Biochemist: A valine on one of the target's helices lies where both antibody chains meet it in the starting model. The target is a DUF2622 domain-containing protein from Pseudomonas, possibly just one domain of it.

Its sequence is: MANYLVRVELFRANGEDYNDLHEKMAVLGLDRKVLFSDGKYYKLPIGTYFGSSNLEPGSLRDAVRSAADPLSSPRDASIFVCKSEDWSAFLYED

The starting antibody Fv is: VH: EVQLVESGGGLVQPGGSLRLSCAASGFTVSSSAMSWVRQAPGKGLEWVSVIYSGGKIYYADSVKGRFTISRHNSKNTLYLQMNSLRAEDTAVYYCARLQMGFDVWGQGTTVTVSS VL: DIVMTQSPSFLSASVGDRVTITCRASQGDIVYFLAWYQQKPGKAPKLLIYAASILESGVPSRFSGSGSGTEFTLTISSLQPEDFATYYCQQSYNISAFTFGQGTKLEIK

A model of the two together, with the target as the first chain:
């Protein structure tokens, strides 16, 4: 089990496409918010997701591709997957 | 301890209505995708409806227009309003949390639709 | 909708046997969205495996999952008395319409 930060950019996508992306990512355990030490959730920037997974980075990338590519046209989605051992942020409460 | 507890099942005539409740503890309903799944006597599992954390809702074709999924965040409770009930809606109704699979299930509540 | 077809529908086996259950999807490449459940009579289903091959916490290591494309398998390497149950595969690739296989009932021989 590792924590992941995942950044996804859809091409020629509207707000509805990004809402659909959020739902698909949620199925993968990737959320648009992070839990801070104060016990509250804070919202990540658009196209940015955080969560835990037992998948290796390459497998998680491929899972995210399956979710994102149908929403991105004419280019496939840009996807970056990074294991996160520690993080720090300035974010607004969700 | 993560737990889901369904209630509100019972006997109802065709064309009638029921409202099912699913009380959650150990996690926040509004932070998860939540679903209803049913099982007719002696049959397999059939997905009914989902509400995602962002509020997007989907229904199985067999219940569209008759069933309404909702949640009450301050009560930490998921609901299923079932209208225009038919004999084929007779089943055990489970609420479940979706995280890479349905990882938490309630015990189920039984709905019987019969004259 | 993505149709999930399990094989076999019924299986009779003895304690200690190796058992394989197959699930076929009507459209491809759902591996990361494929889950397996165990259900005992009168009980709610229990998640065993997600993403086709990842064991849920607390599931015994005799359970394993594999597959790719449209074909997936659940394997129990050495059956125990508590493993006699009905098993379901399920897909969450289509976020607007989840579907289950028809189930495989595993009975004691």
């Amino acid at each position: 089990m590792a924590n992941y930060l995942v950044r996804v950019e859809l091409f020629r996508a509207n707000g509805e496409d990004y809402n659909d992306l959020h739902e698909k990512m949620a199925v993968l355990g990737l959320d648009r918010k992070v839990l801070f030490s104060d016990g509250k959730y804070y919202k990540l920037p658009i196209g940015t997701y955080f969560g835990s997974s037992n998948l290796e980075p390459g497998s998680l990338r491929d899972a995210v591709r399956s979710a994102a590519d149908p929403l991105s046209s004419p280019r496939d989605a840009s996807i970056f997957v990074c294991k996160s051992e520690d993080w720090s942020a300035f974010l607004y409460e969700d | 301890e993560v737990q889901l507890v369904e209630s509100g099942g019972g006997l109802v005539q065709p064309g009638g209505s029921l409202r099912l409740s699913c009380a959650a503890s150990g996690f926040t309903v509004s932070s998860s995708a939540m679903s209803w799944v049913r099982q007719a006597p002696g049959k397999g599992l059939e997905w009914v409806s989902v509400i995602y954390s962002g509020g997007k809702i989907y229904y199985a074709d067999s219940v569209k227009g008759r069933f309404t999924i909702s949640r009450h965040n301050s009560k930490n409770t998921l609901y299923l309003q079932m209208n225009s009930l038919r004999a084929e809606d007779t089943a055990v109704y489970y609420c479940a949390r979706l995280q890479m699979g349905f990882d938490v299930w309630g015990q189920g509540t039984t709905v019987t639709v019969s004259s | 909708d993505i149709v999930m077809t399990q094989s076999p529908s019924f299986l009779s086996a003895s304690v200690g046997d190796r058992v394989t259950i197959t699930c076929r999807a009507s459209q491809g490449d759902i591996v990361y969205f494929l889950a397996w459940y165990q259900q005992k009579p009168g009980k709610a289903p229990k998640l065993l495996i997600y993403a086709a091959s990842i064991l849920e916490s607390g599931v015994p290591s005799r359970f394993s999952g594999s597959g790719s494309g449209t074909e997936f398998t659940l394997t129990i390497s050495s059956l125990q008395p508590e493993d006699f149950a009905t098993y379901y595969c399920q897909q969450s690739y289509n976020i607007s319409a989840f579907t289950f296989g028809q189930g495989t009932k595993l009975e004691i021989k």

Structural biologist: Every structure and binding outcome here is computed, not measured. Numbering runs sequentially along each chain, without an antibody scheme. Binder residues carry VH or VL; the others are the target's.

Biochemist: What does threonine in place of VL Ile95 do?

Structural biologist: Predicted affinity is much higher, and this becomes the best design so far. In CDR-L3, isoleucine rests against target Glu23 and Lys24. Threonine keeps those contacts and adds a hydrogen bond to Glu23. VH Tyr58 also bonds to that glutamate, while VH Lys56 leaves it. A hydroxyl probably suits this charged patch better than pure hydrocarbon.

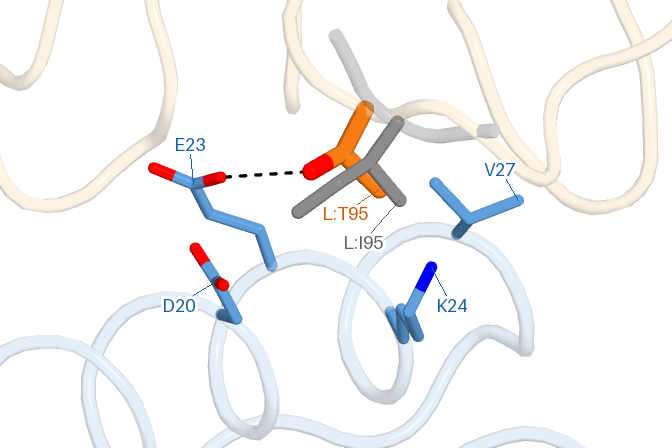
Threonine in place of VL Ile95, with the old side chain gray, the new one orange, and target Asp20, Glu23, Lys24 and Val27 blue. Dashes in these pictures mark polar contacts in a single prediction; the text goes by what most predictions agree on, which may be fewer bonds.

Biochemist: Building on that, what about phenylalanine in place of VH Met100, isoleucine in place of VL Tyr32 and valine in place of VL Ile54?

Structural biologist: The combination is predicted to be strongly deleterious. In CDR-H3, methionine touches target Leu28 and makes a backbone-to-backbone hydrogen bond with Val27; phenylalanine meets Ala26 and Gly29 instead. The isoleucine retains Ala63 but loses Asp62, and the valine lets go of Leu55. The whole antibody shifts, and VL Tyr50 loses its bond to Asn54, so the blame is hard to assign.

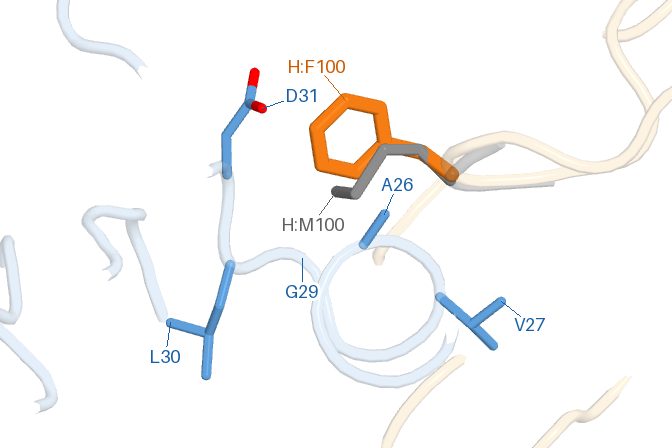
Phenylalanine in place of VH Met100 near target Ala26, Val27 and Gly29, with the old binder overlaid on the new pose.

Biochemist: And arginine in place of VH Tyr52, tryptophan in place of VH Gln99 and isoleucine in place of VL Tyr50?

Structural biologist: Predicted affinity is much lower. Arginine adds a salt bridge to target Glu23, and tryptophan settles against Gly29, which glutamine only grazes. However, isoleucine cannot make the framework tyrosine's hydrogen bond to Asn54, and packing elsewhere on Tyr41, Glu23 and Lys24 is lost. The losses apparently outweigh the new charge pair.

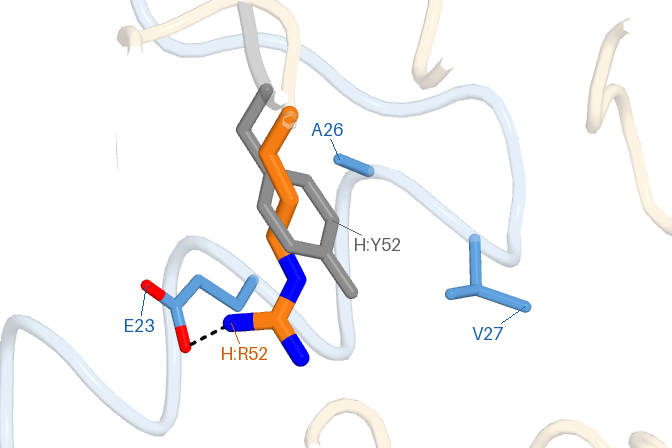
Arginine in place of VH Tyr52, with target Glu23, Ala26 and Val27.

Biochemist: How does valine in place of VL Phe33 fare?

Structural biologist: It is predicted to be deleterious. This CDR-L1 ring lies across target Lys24, Val27 and Leu28, whereas valine hardly reaches the latter pair. Other binder residues pick up Val27, but a short side chain seems unable to cover this hydrophobic patch.

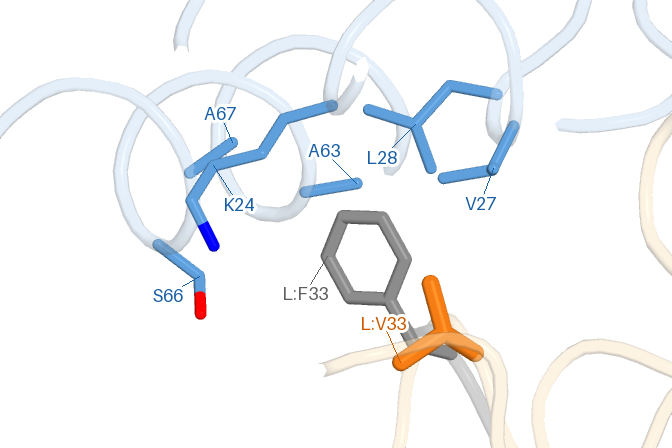
Valine in place of VL Phe33, with target Lys24, Val27 and Leu28.

Biochemist: What about phenylalanine in place of VL Tyr32?

Structural biologist: That is predicted to be neutral, so tyrosine stays. Either ring sits against target Asp62 and Ala63, suggesting that the hydroxyl adds little. VL Tyr93 loses its bond to the Ser66 backbone at no evident cost.

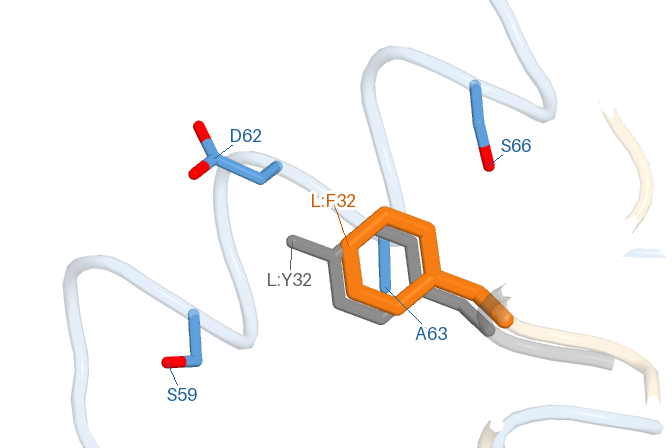
Phenylalanine in place of VL Tyr32, with target Ser59, Asp62, Ala63 and Ser66.

Biochemist: And asparagine in place of VH Ser31, in CDR-H1?

Structural biologist: Predicted affinity is about the same, and serine remains. Both residues touch target Tyr41, but the hydrogen bond moves from Tyr41 to Lys33, which looks like an even trade.

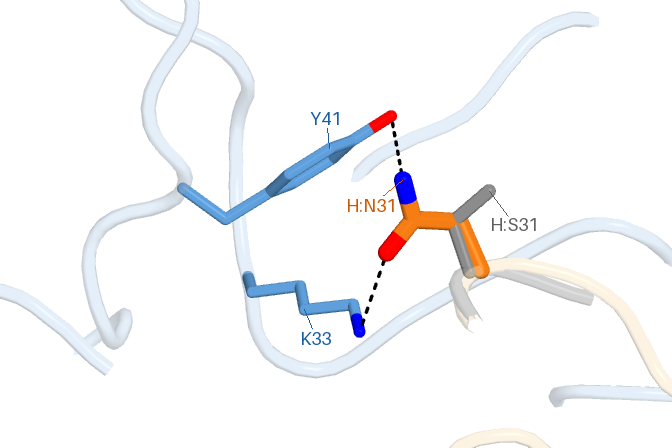
Asparagine in place of VH Ser31, with target Lys33 and Tyr41.

Biochemist: Suppose a variant has asparagine in place of VH Gln99, phenylalanine in place of VL Tyr93 and lysine in place of VL Ser96?

Structural biologist: It is predicted to be beneficial, and all three mutations carry forward. Serine has no stable contact, while lysine forms salt bridges with target Asp20 and Glu23, acids a helical turn apart. Phenylalanine keeps the backbone hydrogen bond to Lys24 but gives up packing there and the Ser66 bond. Asparagine, like glutamine, only skims Val27 and Gly29. The lysine is a plausible contributor, though no variant isolates it.

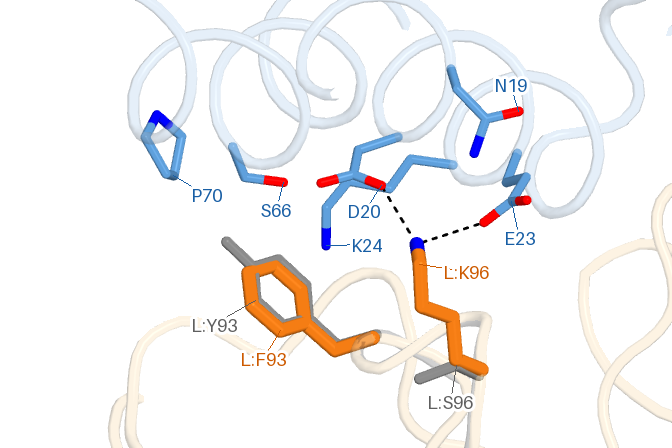
Phenylalanine in place of VL Tyr93 and lysine in place of VL Ser96, with target Asp20, Glu23, Lys24 and Ser66.

Biochemist: What follows from tyrosine in place of VH Ser53, leucine in place of VH Tyr58 and valine in place of VL Phe93?

Structural biologist: Much lower predicted affinity. In CDR-H2, the new tyrosine exchanges serine's hydrogen bond to target Asp31 for packing on Ala26 and Asp31, and leucine cannot reproduce the bonds from VH Tyr58 to Asn19 and Glu23. Valine loses the backbone bond to Lys24. VH Lys56 gains a salt bridge to Glu23, seemingly too little compensation.

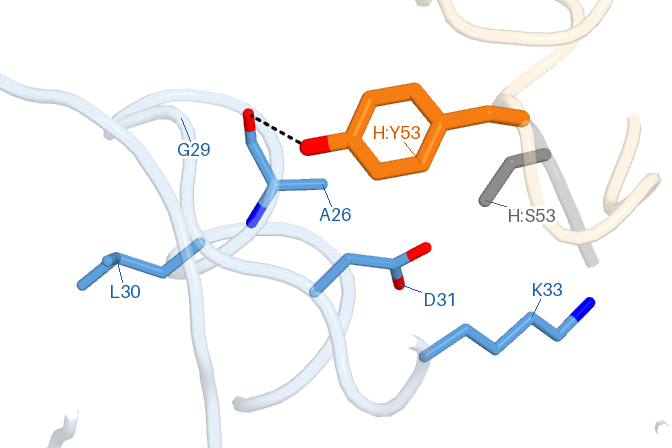
Tyrosine in place of VH Ser53, with target Ala26, Asp31 and Lys33.

Biochemist: How about arginine in place of VH Tyr52 with leucine in place of VL Tyr50?

Structural biologist: This pair is predicted to be strongly deleterious. Arginine bridges to target Glu23, but VL Lys96 loses its own bridge there, so the cations may compete. The VH Tyr52 contact with Ala26 disappears too, and leucine offers Asn54 no hydrogen bond.

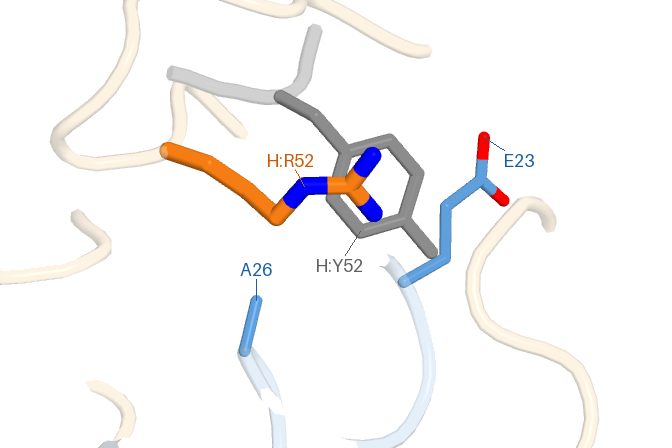
Arginine in place of VH Tyr52, with target Glu23 and Ala26.

Biochemist: What does asparagine in place of VL Tyr50 do alone?

Structural biologist: Predicted affinity is much lower. The bond to target Asn54 goes, as does the contact between VL Ser92 and Val27. Asparagine can form hydrogen bonds but is presumably too short to span this gap. This single mutation shows how much a framework residue can matter in the models.

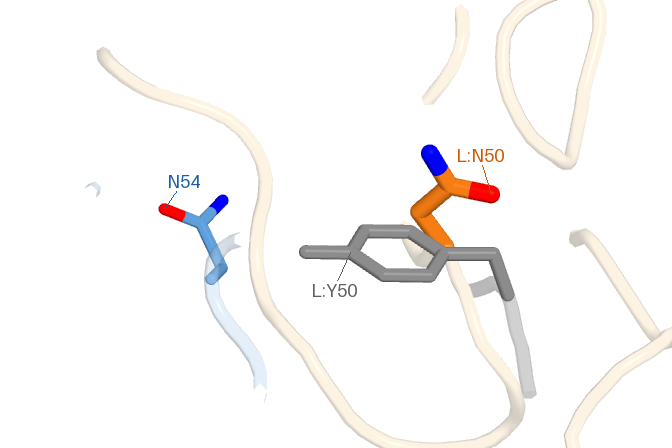
Asparagine in place of VL Tyr50, with target Asn54.

Biochemist: And histidine in place of VH Ser53, together with asparagine in place of VL Tyr50?

Structural biologist: Again, predicted affinity is far lower than for the best design so far. Histidine preserves the bond to target Asp31 and adds packing on Asp31 and Lys33. Yet the Asn54 bond is missing, VH Tyr58 releases Asn19, and VL Lys96 no longer bridges to Glu23. Whatever histidine offers, it does not rescue the variant.

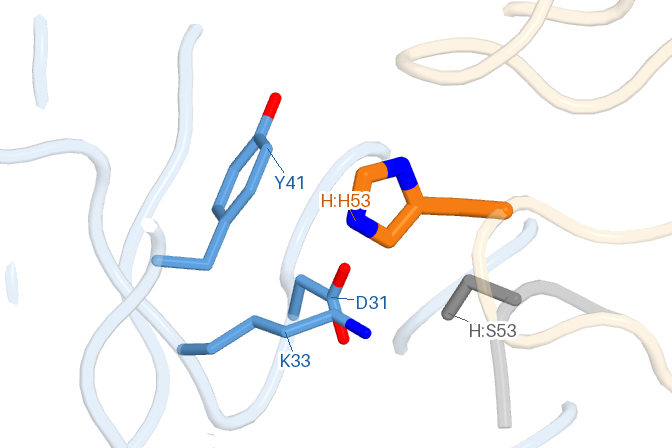
Histidine in place of VH Ser53, with target Asp31, Lys33 and Tyr41.

Biochemist: What about tryptophan in place of VH Asn99, valine in place of VH Met100 and lysine in place of VL Tyr32?

Structural biologist: They are predicted to be strongly deleterious together. Beforehand, methionine engages target Val27 and Leu28, tyrosine covers Asp62 and Ala63, and asparagine is peripheral. The variant cannot be placed reliably on the target, so new contacts cannot explain the result.

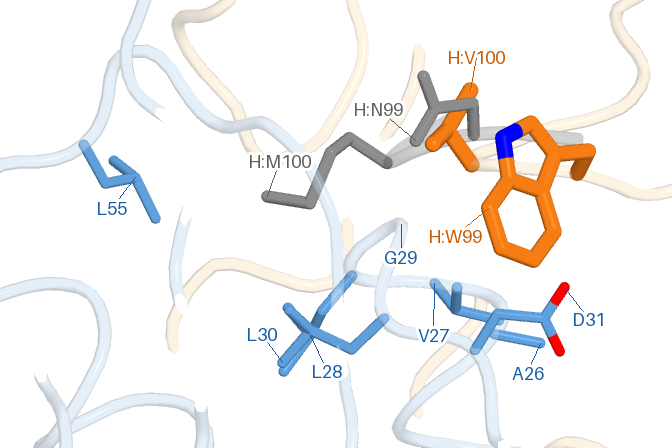
Valine in place of VH Met100 and tryptophan in place of VH Asn99, with target Val27, Leu28, Gly29 and Leu55.

Biochemist: How does glycine in place of VL Asp29 come out?

Structural biologist: Predicted affinity is higher, and glycine joins the best design so far. This CDR-L1 aspartate has no lasting contact, and glycine merely brushes target Ser66, so direct contacts explain little. VL Phe33 does regain Lys24. Perhaps glycine lets the loop settle, or removing the charge helps.

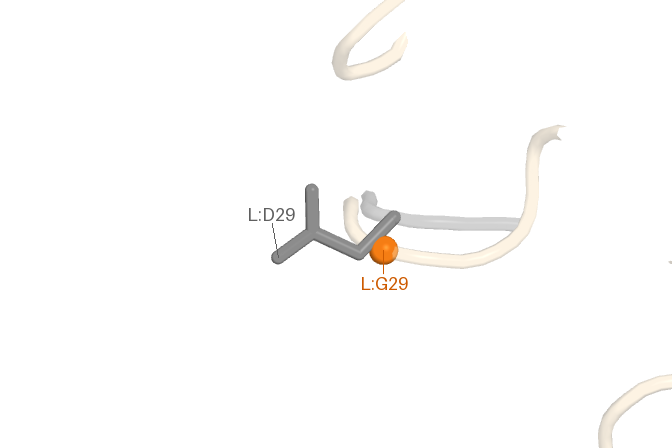
Glycine in place of VL Asp29, with no target residue near enough to draw.

Biochemist: And asparagine in place of VH Asp103?

Structural biologist: The mutation is predicted to be neutral and is not kept. Neither side chain at this CDR-H3 position engages the target steadily, which fits the lack of effect.

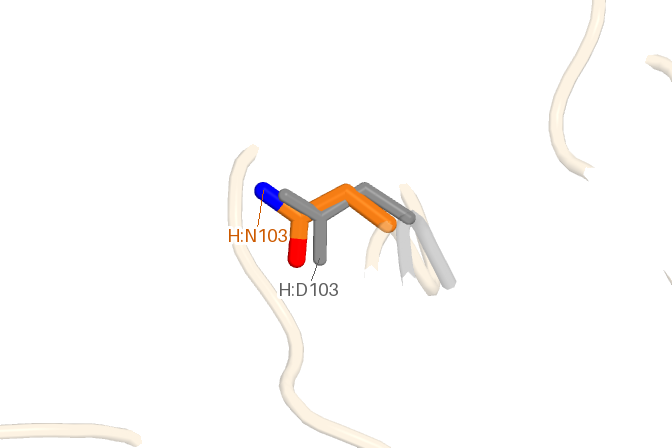
Asparagine in place of VH Asp103, with no target residue within drawing range.

Biochemist: What happens with aspartate in place of VL Gly29, tyrosine in place of VL Phe93 and isoleucine in place of VL Thr95?

Structural biologist: Restoring those starting residues makes predicted affinity much lower. Isoleucine touches target Glu23, Lys24 and now Val27, but lacks threonine's hydrogen bond. Tyrosine loses the backbone bond to Lys24, and aspartate only grazes Ser66. This agrees with the earlier single mutations at VL positions 29 and 95, though the tyrosine's share is unclear.

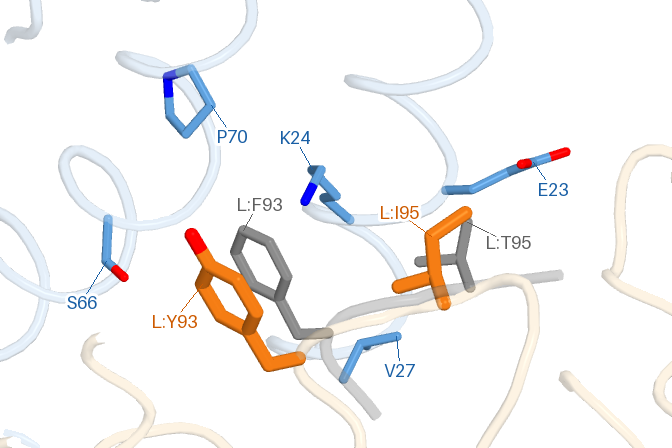
Isoleucine in place of VL Thr95 and tyrosine in place of VL Phe93, with target Glu23, Lys24, Val27 and Ser66.

Biochemist: What about isoleucine in place of VH Ala33 and glutamate in place of VH Gly54?

Structural biologist: The pair is predicted to be beneficial, and both are kept. Neither original residue holds a contact. Isoleucine reaches from CDR-H1 onto target Ala26 and Val27, while glutamate in CDR-H2 forms a salt bridge with Arg32. VH Ser53 also bonds to Lys33, and VH Leu98 meets Val27 as VL Ser92 leaves it. Both mutations match their surroundings chemically, so either could contribute.

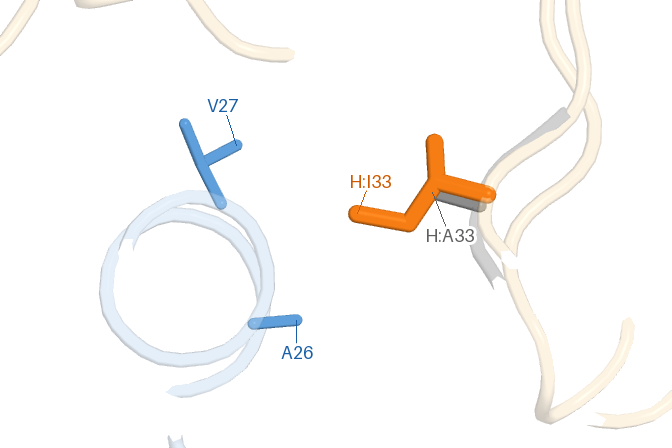
Isoleucine in place of VH Ala33, with target Ala26 and Val27.

Biochemist: And threonine in place of VH Ile33, with histidine in place of VL Phe93?

Structural biologist: Predicted affinity is lower. Threonine scarcely reaches target Ala26 and loses Val27, as does VH Leu98. Histidine keeps the backbone bond to Lys24 without packing against it. Both replacements are more polar, and reduced nonpolar contact may be the cost.

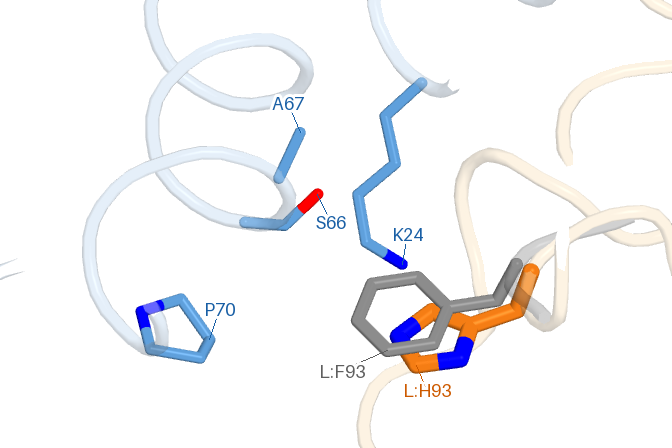
Histidine in place of VL Phe93, with target Lys24, Ser66, Ala67 and Pro70.

Biochemist: How about valine in place of VH Met100 and proline in place of VL Phe33?

Structural biologist: That variant is predicted to be strongly deleterious. Valine still touches target Leu28, but the backbone bond to Val27 is gone, possibly because its branched side chain constrains the loop. Proline only skims Leu28, where phenylalanine spans Lys24, Val27 and Leu28. Both chains thus seem to loosen around the same patch.

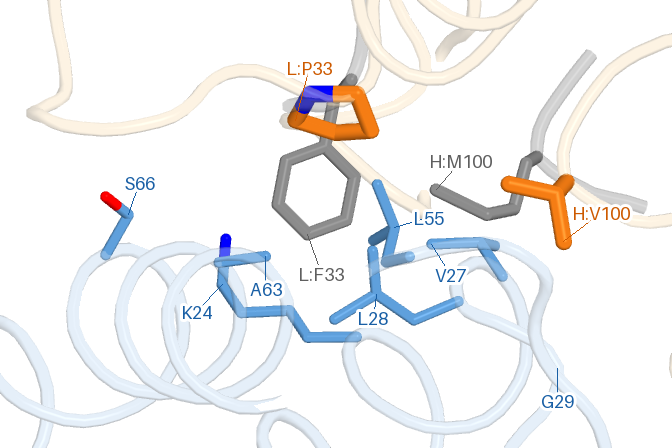
Proline in place of VL Phe33 and valine in place of VH Met100, with target Lys24, Val27 and Leu28.

Biochemist: Which design is best overall?

Structural biologist: The one with isoleucine in place of VH Ala33, glutamate in place of VH Gly54, asparagine in place of VH Gln99, glycine in place of VL Asp29, phenylalanine in place of VL Tyr93, threonine in place of VL Ile95 and lysine in place of VL Ser96. Its predicted affinity is much higher than the starting design's, and its interface is modelled with confidence.

Its sequence is: VH: EVQLVESGGGLVQPGGSLRLSCAASGFTVSSSIMSWVRQAPGKGLEWVSVIYSEGKIYYADSVKGRFTISRHNSKNTLYLQMNSLRAEDTAVYYCARLNMGFDVWGQGTTVTVSS VL: DIVMTQSPSFLSASVGDRVTITCRASQGGIVYFLAWYQQKPGKAPKLLIYAASILESGVPSRFSGSGSGTEFTLTISSLQPEDFATYYCQQSFNTKAFTFGQGTKLEIK

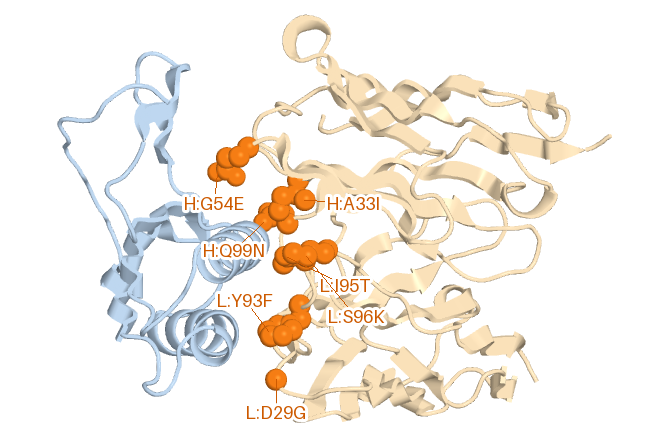
The whole final complex, with the target pale blue, the binder pale orange and side chains that differ from the start as orange spheres.

Biochemist: So what does this target want from a binder?

Structural biologist: The predictions favor nonpolar cover over target Ala26, Val27 and Leu28, supplied by VL Phe33, VH Ile33 and VH Met100, the methionine with its backbone bond intact. Around Asn19, Asp20 and Glu23, they favor the hydroxyls of VL Thr95 and VH Tyr58 and the positive charge of VL Lys96. At the edges, they favor VL Tyr50 reaching Asn54, VH Glu54 facing Arg32, an aromatic ring at VL position 32 and glycine at VL position 29.

Single mutations give the clearest support to VL Thr95, VL Tyr50, VL Phe33 and VL Gly29; the rest depends largely on combinations. The predictions argue against shortening VL Tyr50 or VL Phe33, and against combinations that replace VH Met100 or gain a salt bridge to Glu23 while sacrificing established hydrogen bonds.